Target: IrrE N-terminal-like domain-containing protein from Campylobacter jejuni

Target sequence: MIKSEEIRNSFSIETQKGAQEIATLLEKIWGLIPQSNGMAMTSEQVLNLVYPEDVTIPVDPFEIAKYFNIEINKYEDMKQKENEVLFDGRKIMINYKSSGCENTDRFTIAHGLGHVFLHFLEGYKFDFKENNVSSEDRFEIEADEFARQLLVPKY

Starting binder sequence: SIEEAIKKLPKKSQKQAKKIAKELRKAGASEEEVKEQLMAVAYDAYLKQGMKNKELFEIFQLLMQ

Folding the sequences together gives this model.
Amino acid sequence: MIKSEEIRNSFSIETQKGAQEIATLLEKIWGLIPQSNGMAMTSEQVLNLVYPEDVTIPVDPFEIAKYFNIEINKYEDMKQKENEVLFDGRKIMINYKSSGCENTDRFTIAHGLGHVFLHFLEGYKFDFKENNVSSEDRFEIEADEFARQLLVPKY
Amino acid sequence: SIEEAIKKLPKKSQKQAKKIAKELRKAGASEEEVKEQLMAVAYDAYLKQGMKNKELFEIFQLLMQ
Repeated sequence: MIKSEEIRNSFSIETQKGAQEIATLLEKIWGLIPQSNGMAMTSEQVLNLVYPEDVTIPVDPFEIAKYFNIEINKYEDMKQKENEVLFDGRKIMINYKSSGCENTDRFTIAHGLGHVFLHFLEGYKFDFKENNVSSEDRFEIEADEFARQLLVPKY
Repeated sequence: SIEEAIKKLPKKSQKQAKKIAKELRKAGASEEEVKEQLMAVAYDAYLKQGMKNKELFEIFQLLMQ
């Protein structure tokens, strides 16, 4: 007979913590589960989740990332790509190379959010190194459209 | 459901998950506690058995319902 406490201790503390962190991430992303039925969210669905009564204009993609516990890291020198979306097994990170222009950086973050909400949860472009396949142009177009709609929501 | 989530695990992990759920319920654990431990099974399988991110997230979706 295995006691429940012994079963709870069958996994390392790191594994249990990682599972809880993923559950927290997904709980936040899936706040609209009855509405979406899927693993992807449009920019409109994201805005409705973050701003349930009224969207704050201008939309701040850094605030949206913070809401979902998505880490944003600014770098002056990125080795292989200007920007990347990564999952380290616990959290999502958007690493970007600063352009020096606030509006360009806002679009860059919104584009990364497009990969998070449209592609990452569906498993397509996880951590960008999987994006060396020629079909990546469609995903970049989708992320651009997500970013445009996020930053300039329709009335 | 728990049963649907278990079916999405790698075969080796399915046996472990069924055993864990059975023993926890026998010990009087809540269904929420069972779900929490099965999330640990899924995450362990993800780290060790090459599950794709989508598969992990689908399992979590079924467990968190």

Every structure and binding outcome here comes from computation, and none has been measured.

## Step 1: E23W

Problem: What does E23W, in the binder's helix 2, do to binding?

Solution: Predicted affinity is much lower. E23 only grazes target M1, I2 and I7, and with tryptophan the complex cannot be modelled reliably. A bulky ring may fit poorly at this edge, though the faint original contacts explain little.

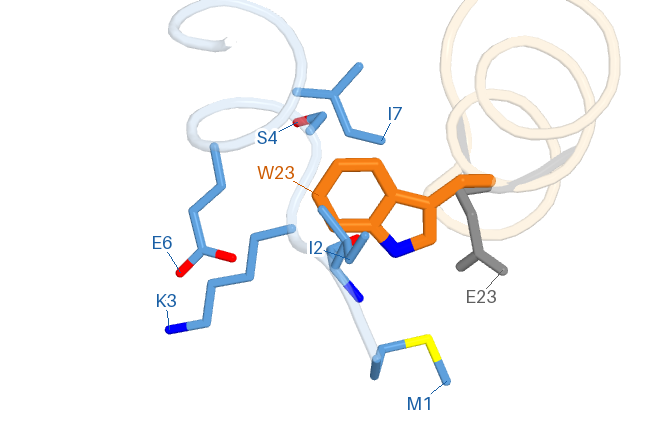
E23W laid onto the earlier pose near target M1, I2 and I7, with the old side chain gray, the new one orange and target residues blue. In every panel, a dashed line is a polar contact in that particular model; some don't hold up in repeat predictions, and the text doesn't count them.

## Step 2: Y43H

Problem: How does the binder fare with Y43H in helix 3?

Solution: Predicted binding is reduced. Y43 lies against target T15, G18, A19, I22 and G89 and hydrogen-bonds to the G89 backbone. Histidine keeps all of this and adds a bond to the T15 backbone, so lost contacts are not the explanation. Its smaller, more polar ring may cover this largely nonpolar patch less well.

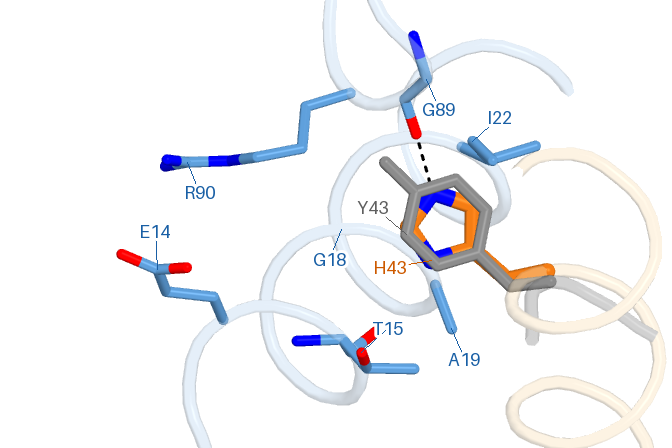
Y43H among target T15, G18, A19, I22 and G89.

## Step 3: F60Y

Problem: What follows from F60Y in the binder's helix 4?

Solution: The variant is far inferior by the score. F60 rests on target A19, I22, A23 and L26, while the tyrosine version finds no dependable docking position. These hydrocarbon side chains offer a hydroxyl no partner, which probably makes it costly to bury.

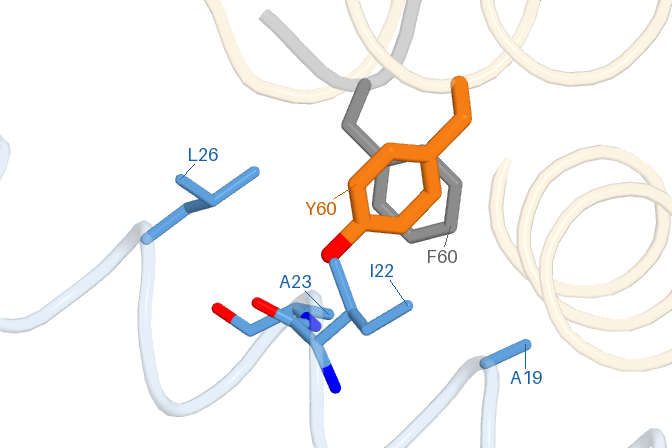
F60Y laid onto the earlier pose beside target A19, I22, A23 and L26.

## Step 4: K26R, E33Y, M39V

Problem: What happens with K26R in the binder's helix 2 plus E33Y and M39V in helix 3?

Solution: Predicted affinity is far lower, and the binder's placement becomes uncertain. Tyrosine cannot keep E33's salt bridge to target R8. Binder K26 only brushes target M1, and binder M39 only brushes A19 and A23. The lost charge pair may matter, but any of the edits could be responsible.

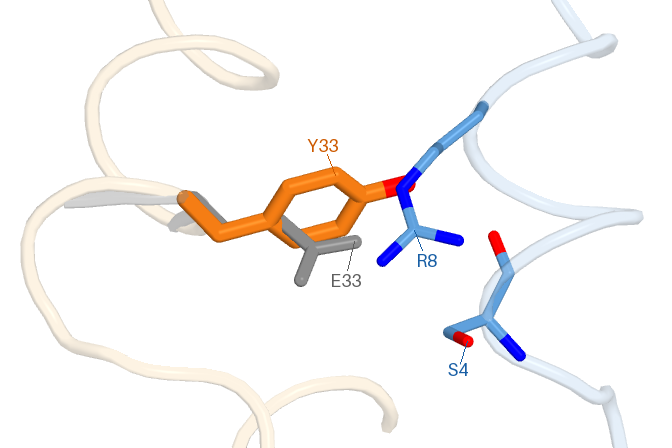
E33Y laid onto the earlier pose near target S4 and R8.

## Step 5: E23V, F60I, Q61W

Problem: How do E23V in the binder's helix 2 and F60I and Q61W in helix 4 work together?

Solution: Predicted binding is sharply reduced, with no trustworthy model of the complex. The edits replace the lightly engaged E23, the F60 ring on target I22 and L26, and Q61, which leans on target W30. Isoleucine may fill the ring's place poorly, but its effect cannot be separated from the others.

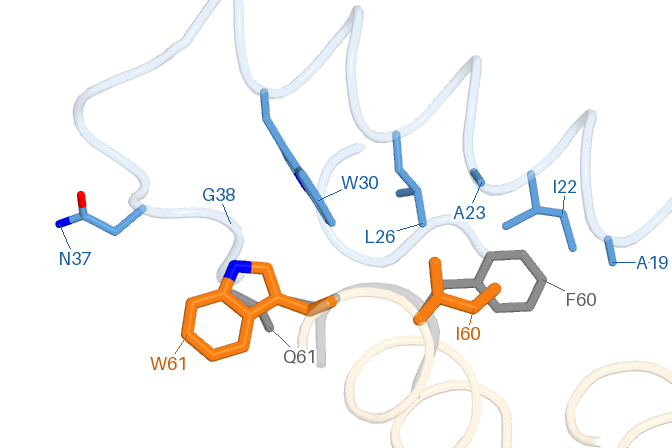
F60I and Q61W near target I22, L26 and W30.

## Step 6: Q61R, Q65N

Problem: What comes of Q61R in helix 4 with Q65N at the binder's tail?

Solution: Predicted affinity is higher, and this becomes the best design so far. Q61 contacts only target W30, whereas the longer arginine also reaches G38 and M39. N65 just skims target N37, where Q65 has no lasting contact. Elsewhere, binder F57 trades target F120 for E122 and G123, and Y43 loses its bond to G89. Arginine's reach is a plausible cause, although neither edit is tested alone.

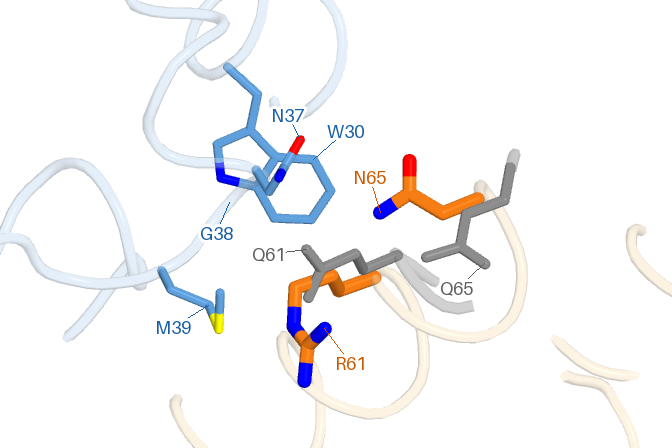
Q61R and Q65N near target W30, N37, G38 and M39.

## Step 7: A40L, M64I

Problem: What is the effect of A40L in the binder's helix 3 with M64I in its tail?

Solution: Predicted binding is essentially unchanged, so the edits are not kept. Leucine extends alanine's contact with target F11 to R8, T15 and Q16. Isoleucine holds target A23, L26 and E27 but gives up W30. The binder shifts, its I20 leaving target F11 and its E33 leaving R8, so gains and losses may cancel.

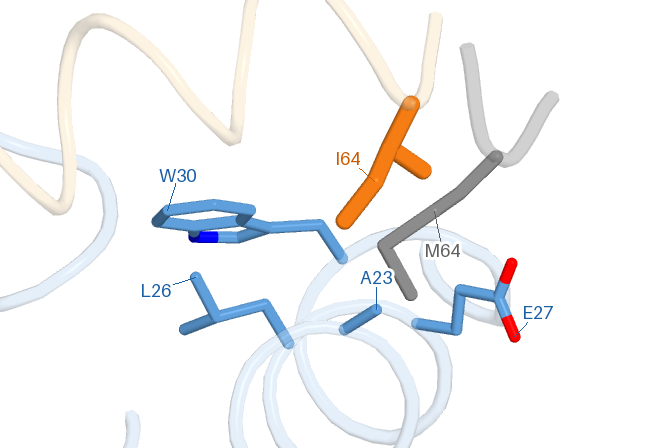
M64I beside target A23, L26, E27 and W30.

## Step 8: V41Y

Problem: How does V41Y in the binder's helix 3 turn out?

Solution: By the score, it is much inferior to the best design so far. Both side chains touch target F11, so the larger ring finds no new partner. Meanwhile, binder K54 loses its salt bridge to target E122, and E23 leaves target I7. The extra bulk may disturb how the binder sits.

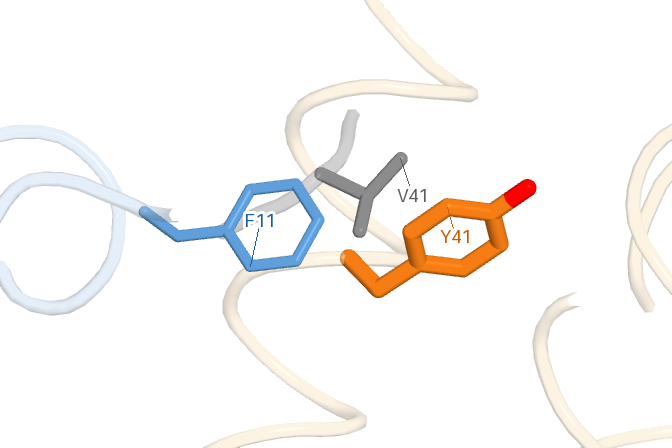
V41Y beside target F11.

## Step 9: A40L, N53P, M64I

Problem: What if A40L and M64I are combined with N53P, at the start of the binder's helix 4?

Solution: Predicted binding is improved, and all three edits carry forward. L40 again spans target R8, F11, T15 and Q16. N53 merely grazes target G123, K125 and F126, but proline settles against F87. As the binder shifts, I64 lies on target L26, E27 and W30 and makes a backbone hydrogen bond to Q35, and Y43 regains its bond to G89.

Only N53P separates this variant from step 7, so it makes the difference in this combination. Proline suits the first turn of a helix and may steady it while offering F87 a nonpolar surface.

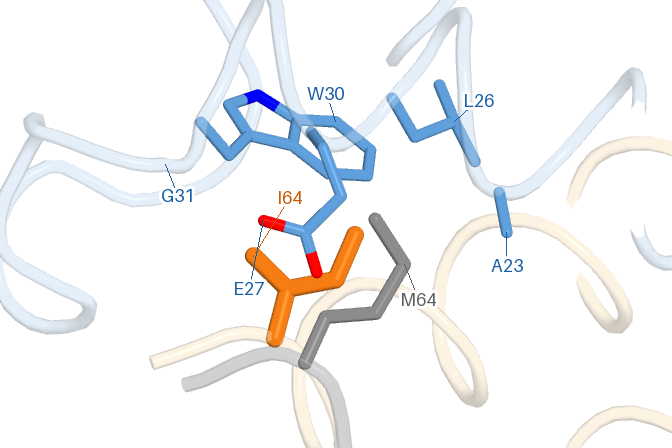
M64I near target L26, E27 and W30.

## Step 10: Q37H, L62T

Problem: Where do Q37H in the binder's helix 3 and L62T in helix 4 lead?

Solution: Predicted affinity is lower. Binder Q37 touches target I7, and histidine adds contact with S4 and R8 and hydrogen bonds to S4. However, L62's backbone bond to target Q35 disappears with threonine. That loss may outweigh the gains, though the edits are not tested separately.

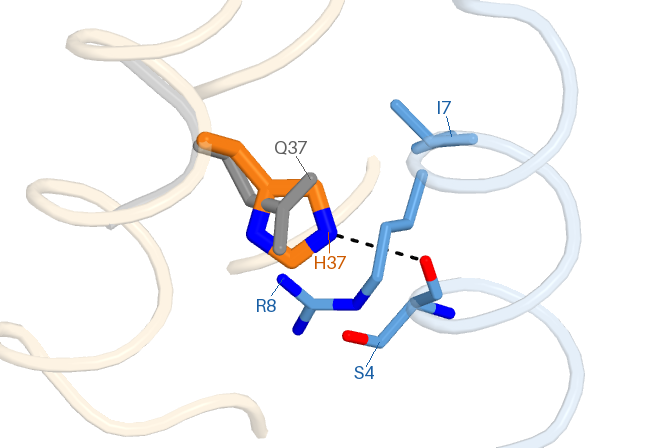
Q37H beside target S4, I7 and R8.

## Step 11: E33N, L62M, N65M

Problem: How does the binder respond to E33N in helix 3, L62M in helix 4 and N65M in the tail?

Solution: This combination is inferior by the score. Binder position 33 scarcely meets target S4 with either residue. M62 lacks the backbone bond to target Q35. M65 touches Q35 but drops N65's hydrogen bond to the target I33 backbone, and binder I64 leaves W30. Together these suggest a looser hold on the target's loop.

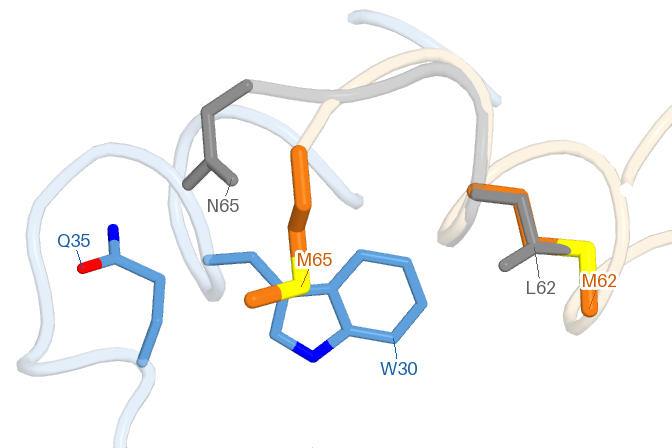
N65M and L62M near target W30 and Q35, with the old binder laid onto the new pose.

## Step 12: F60Y, R61K, N65Q

Problem: What do F60Y and R61K in the binder's helix 4 do alongside N65Q in the tail?

Solution: Predicted binding is greatly reduced. R61 now lies along target W30, Q35 and M39 and hydrogen-bonds to the backbone of I33, P34 and G38. Lysine retains only W30, probably because it lacks arginine's broad array of hydrogen-bond donors. Q65 touches W30 but loses the I33 bond. Y60 trades target A23 for A19, and since F60Y fares badly alone in step 3, the blame may be shared.

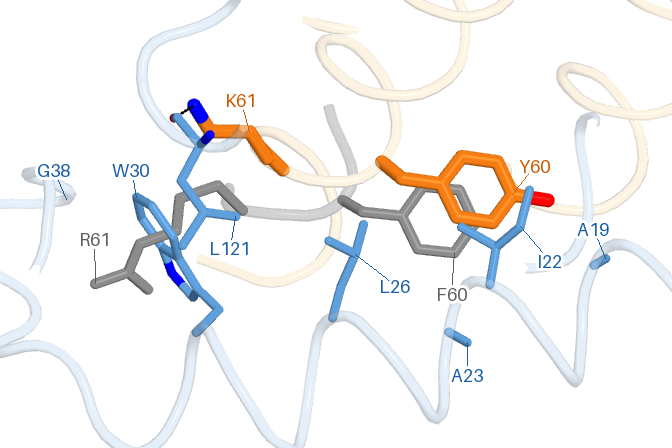
R61K and F60Y near target I22, L26, W30 and G38.

## Step 13: L40V

Problem: What does L40V change in the binder's helix 3?

Solution: It leaves predicted affinity much lower. Valine keeps target F11 and Q16 but no longer reaches R8 or T15. Binder D44 loses its hydrogen bond to target T15 and L47 leaves E14, although E33 regains its salt bridge to R8. Since alanine serves here in earlier designs, size is probably only part of the reason: valine's branching close to the backbone also suits a helix poorly.

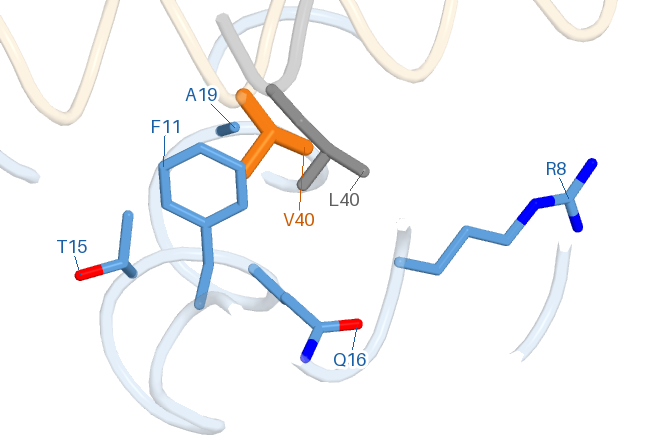
L40V among target R8, F11, T15 and Q16.

## Step 14: F57L, L62M

Problem: What is the result of F57L and L62M, both in the binder's helix 4?

Solution: The pair is far inferior by the score. F57 nestles against target F87, F120 and L121, while leucine touches F87 and L26 and misses the other two. M62 again lacks the bond to target Q35. This aromatic-rich patch may need a ring, but F57L is not tested alone.

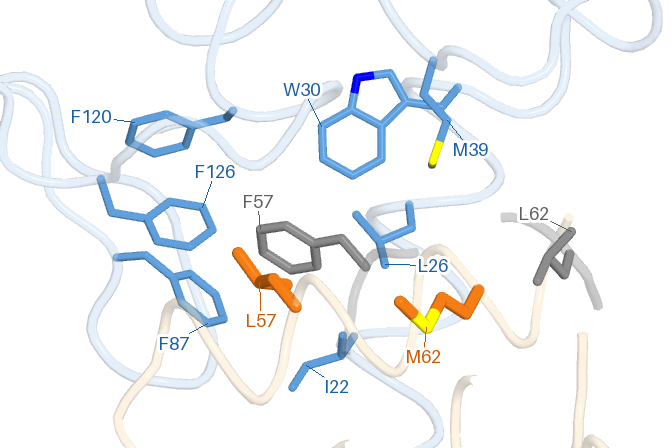
F57L and L62M near target L26, F87 and F120.

## Step 15: R61L, N65W

Problem: How do R61L in the binder's helix 4 and N65W in its tail fare?

Solution: Predicted binding is strongly reduced. Leucine meets target L26 and M39, and tryptophan meets W30, displacing or replacing the contact that binder I64 makes there. The hydrogen bonds from R61 and N65 to the target's loop all vanish. Nonpolar contact seems a poor substitute where the target presents its backbone.

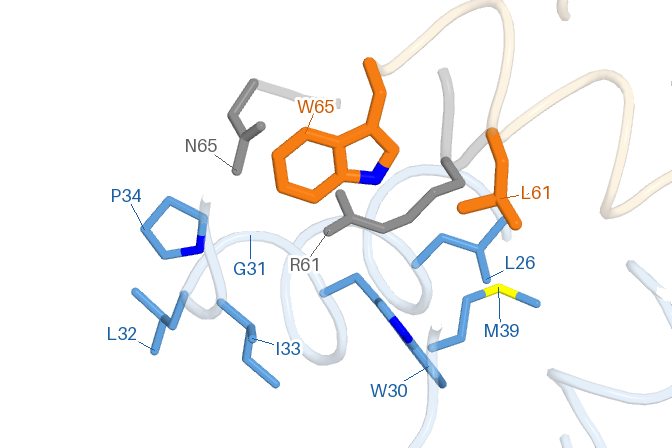
R61L and N65W near target L26, W30, I33 and M39.

## Step 16: E33R, F57E

Problem: What happens with E33R in the binder's helix 3 and F57E in helix 4?

Solution: Predicted affinity is far lower, and no reliable binding arrangement emerges. E33 only skims target S4, whereas F57 sits against target F87, F120 and L121. Putting a charge on that hydrophobic patch is the likelier cause, though R33 could also be repelled by target R8.

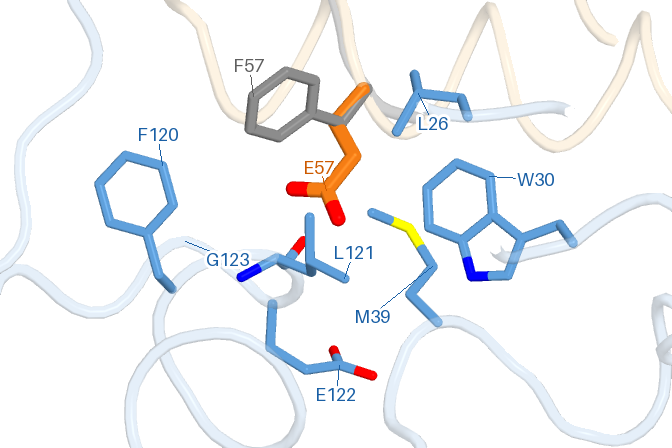
F57E laid onto the earlier pose near target L26, F120 and L121.

## Step 17: L40R, R61E

Problem: What follows from L40R in the binder's helix 3 with R61E in helix 4?

Solution: By the score the variant is far inferior, and its position on the target is unresolved. Arginine brings a positive charge to where L40 meets target R8 and F11. Glutamate cannot donate the hydrogen bonds that R61 makes to the target's loop. Either edit could account for the result.

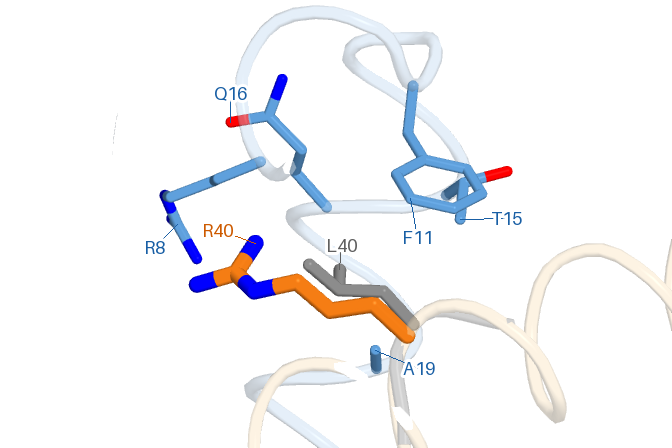
L40R laid onto the earlier pose beside target R8, F11, T15 and Q16.

## Step 18: K26S

Problem: What is the effect of K26S in the binder's helix 2?

Solution: Predicted affinity is higher, and the edit is kept. Neither lysine nor serine holds a lasting contact with the target, but binder E23 gains a salt bridge to target K3. Removing a positive charge one helical turn away may free E23 for that pairing.

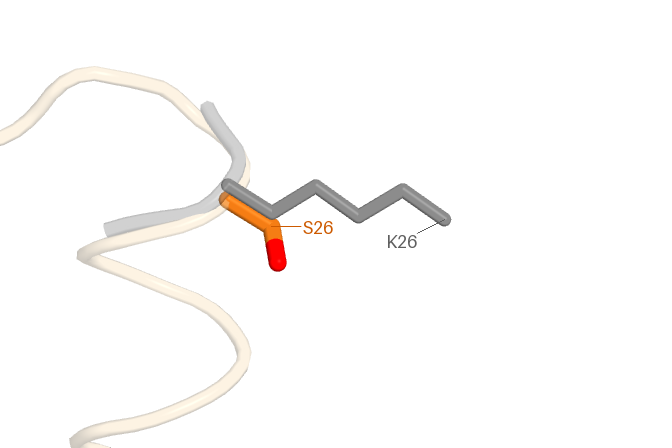
K26S, with no target residue close enough to be drawn.

## What the predictions favor

The best design overall carries K26S, A40L, N53P, Q61R, M64I and Q65N, and its predicted binding is greatly improved over the start, with a confidently modelled interface.

Final binder sequence: SIEEAIKKLPKKSQKQAKKIAKELRSAGASEEEVKEQLMLVAYDAYLKQGMKPKELFEIFRLLIN

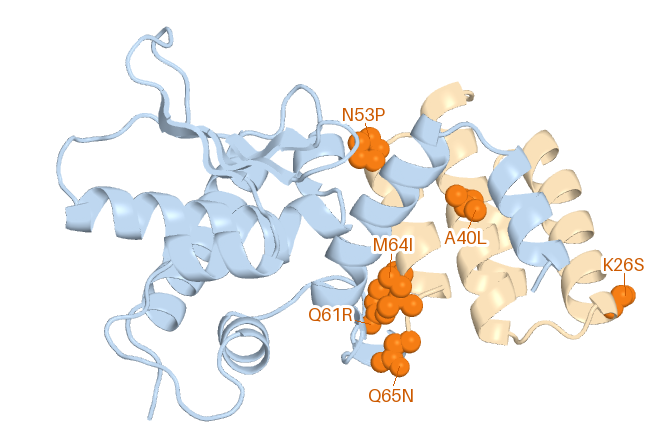
The whole final complex, with the target pale blue, the binder pale orange and side chains that differ from the start as orange spheres.

The predictions favor a hydrophobic center: binder L40 on target F11, Y43 across T15 to I22, P53 on F87, F57 against F87, F120 and L121, and F60 on I22, A23 and L26. At the edges they favor polar partners, with binder R61 and N65 hydrogen-bonding to the backbone of the target loop around I33, and E23 pairing with target K3, apparently helped by a small neutral residue at binder position 26. Binder L62 and I64 add backbone bonds to target Q35.

The clearest things to avoid in the binder are tryptophan at 23, valine at 40, tyrosine at 41 or 60, and, less severely, histidine at 43. Evidence from combined edits also argues against charges in the hydrophobic center and against replacing F57, R61, L62 or N65.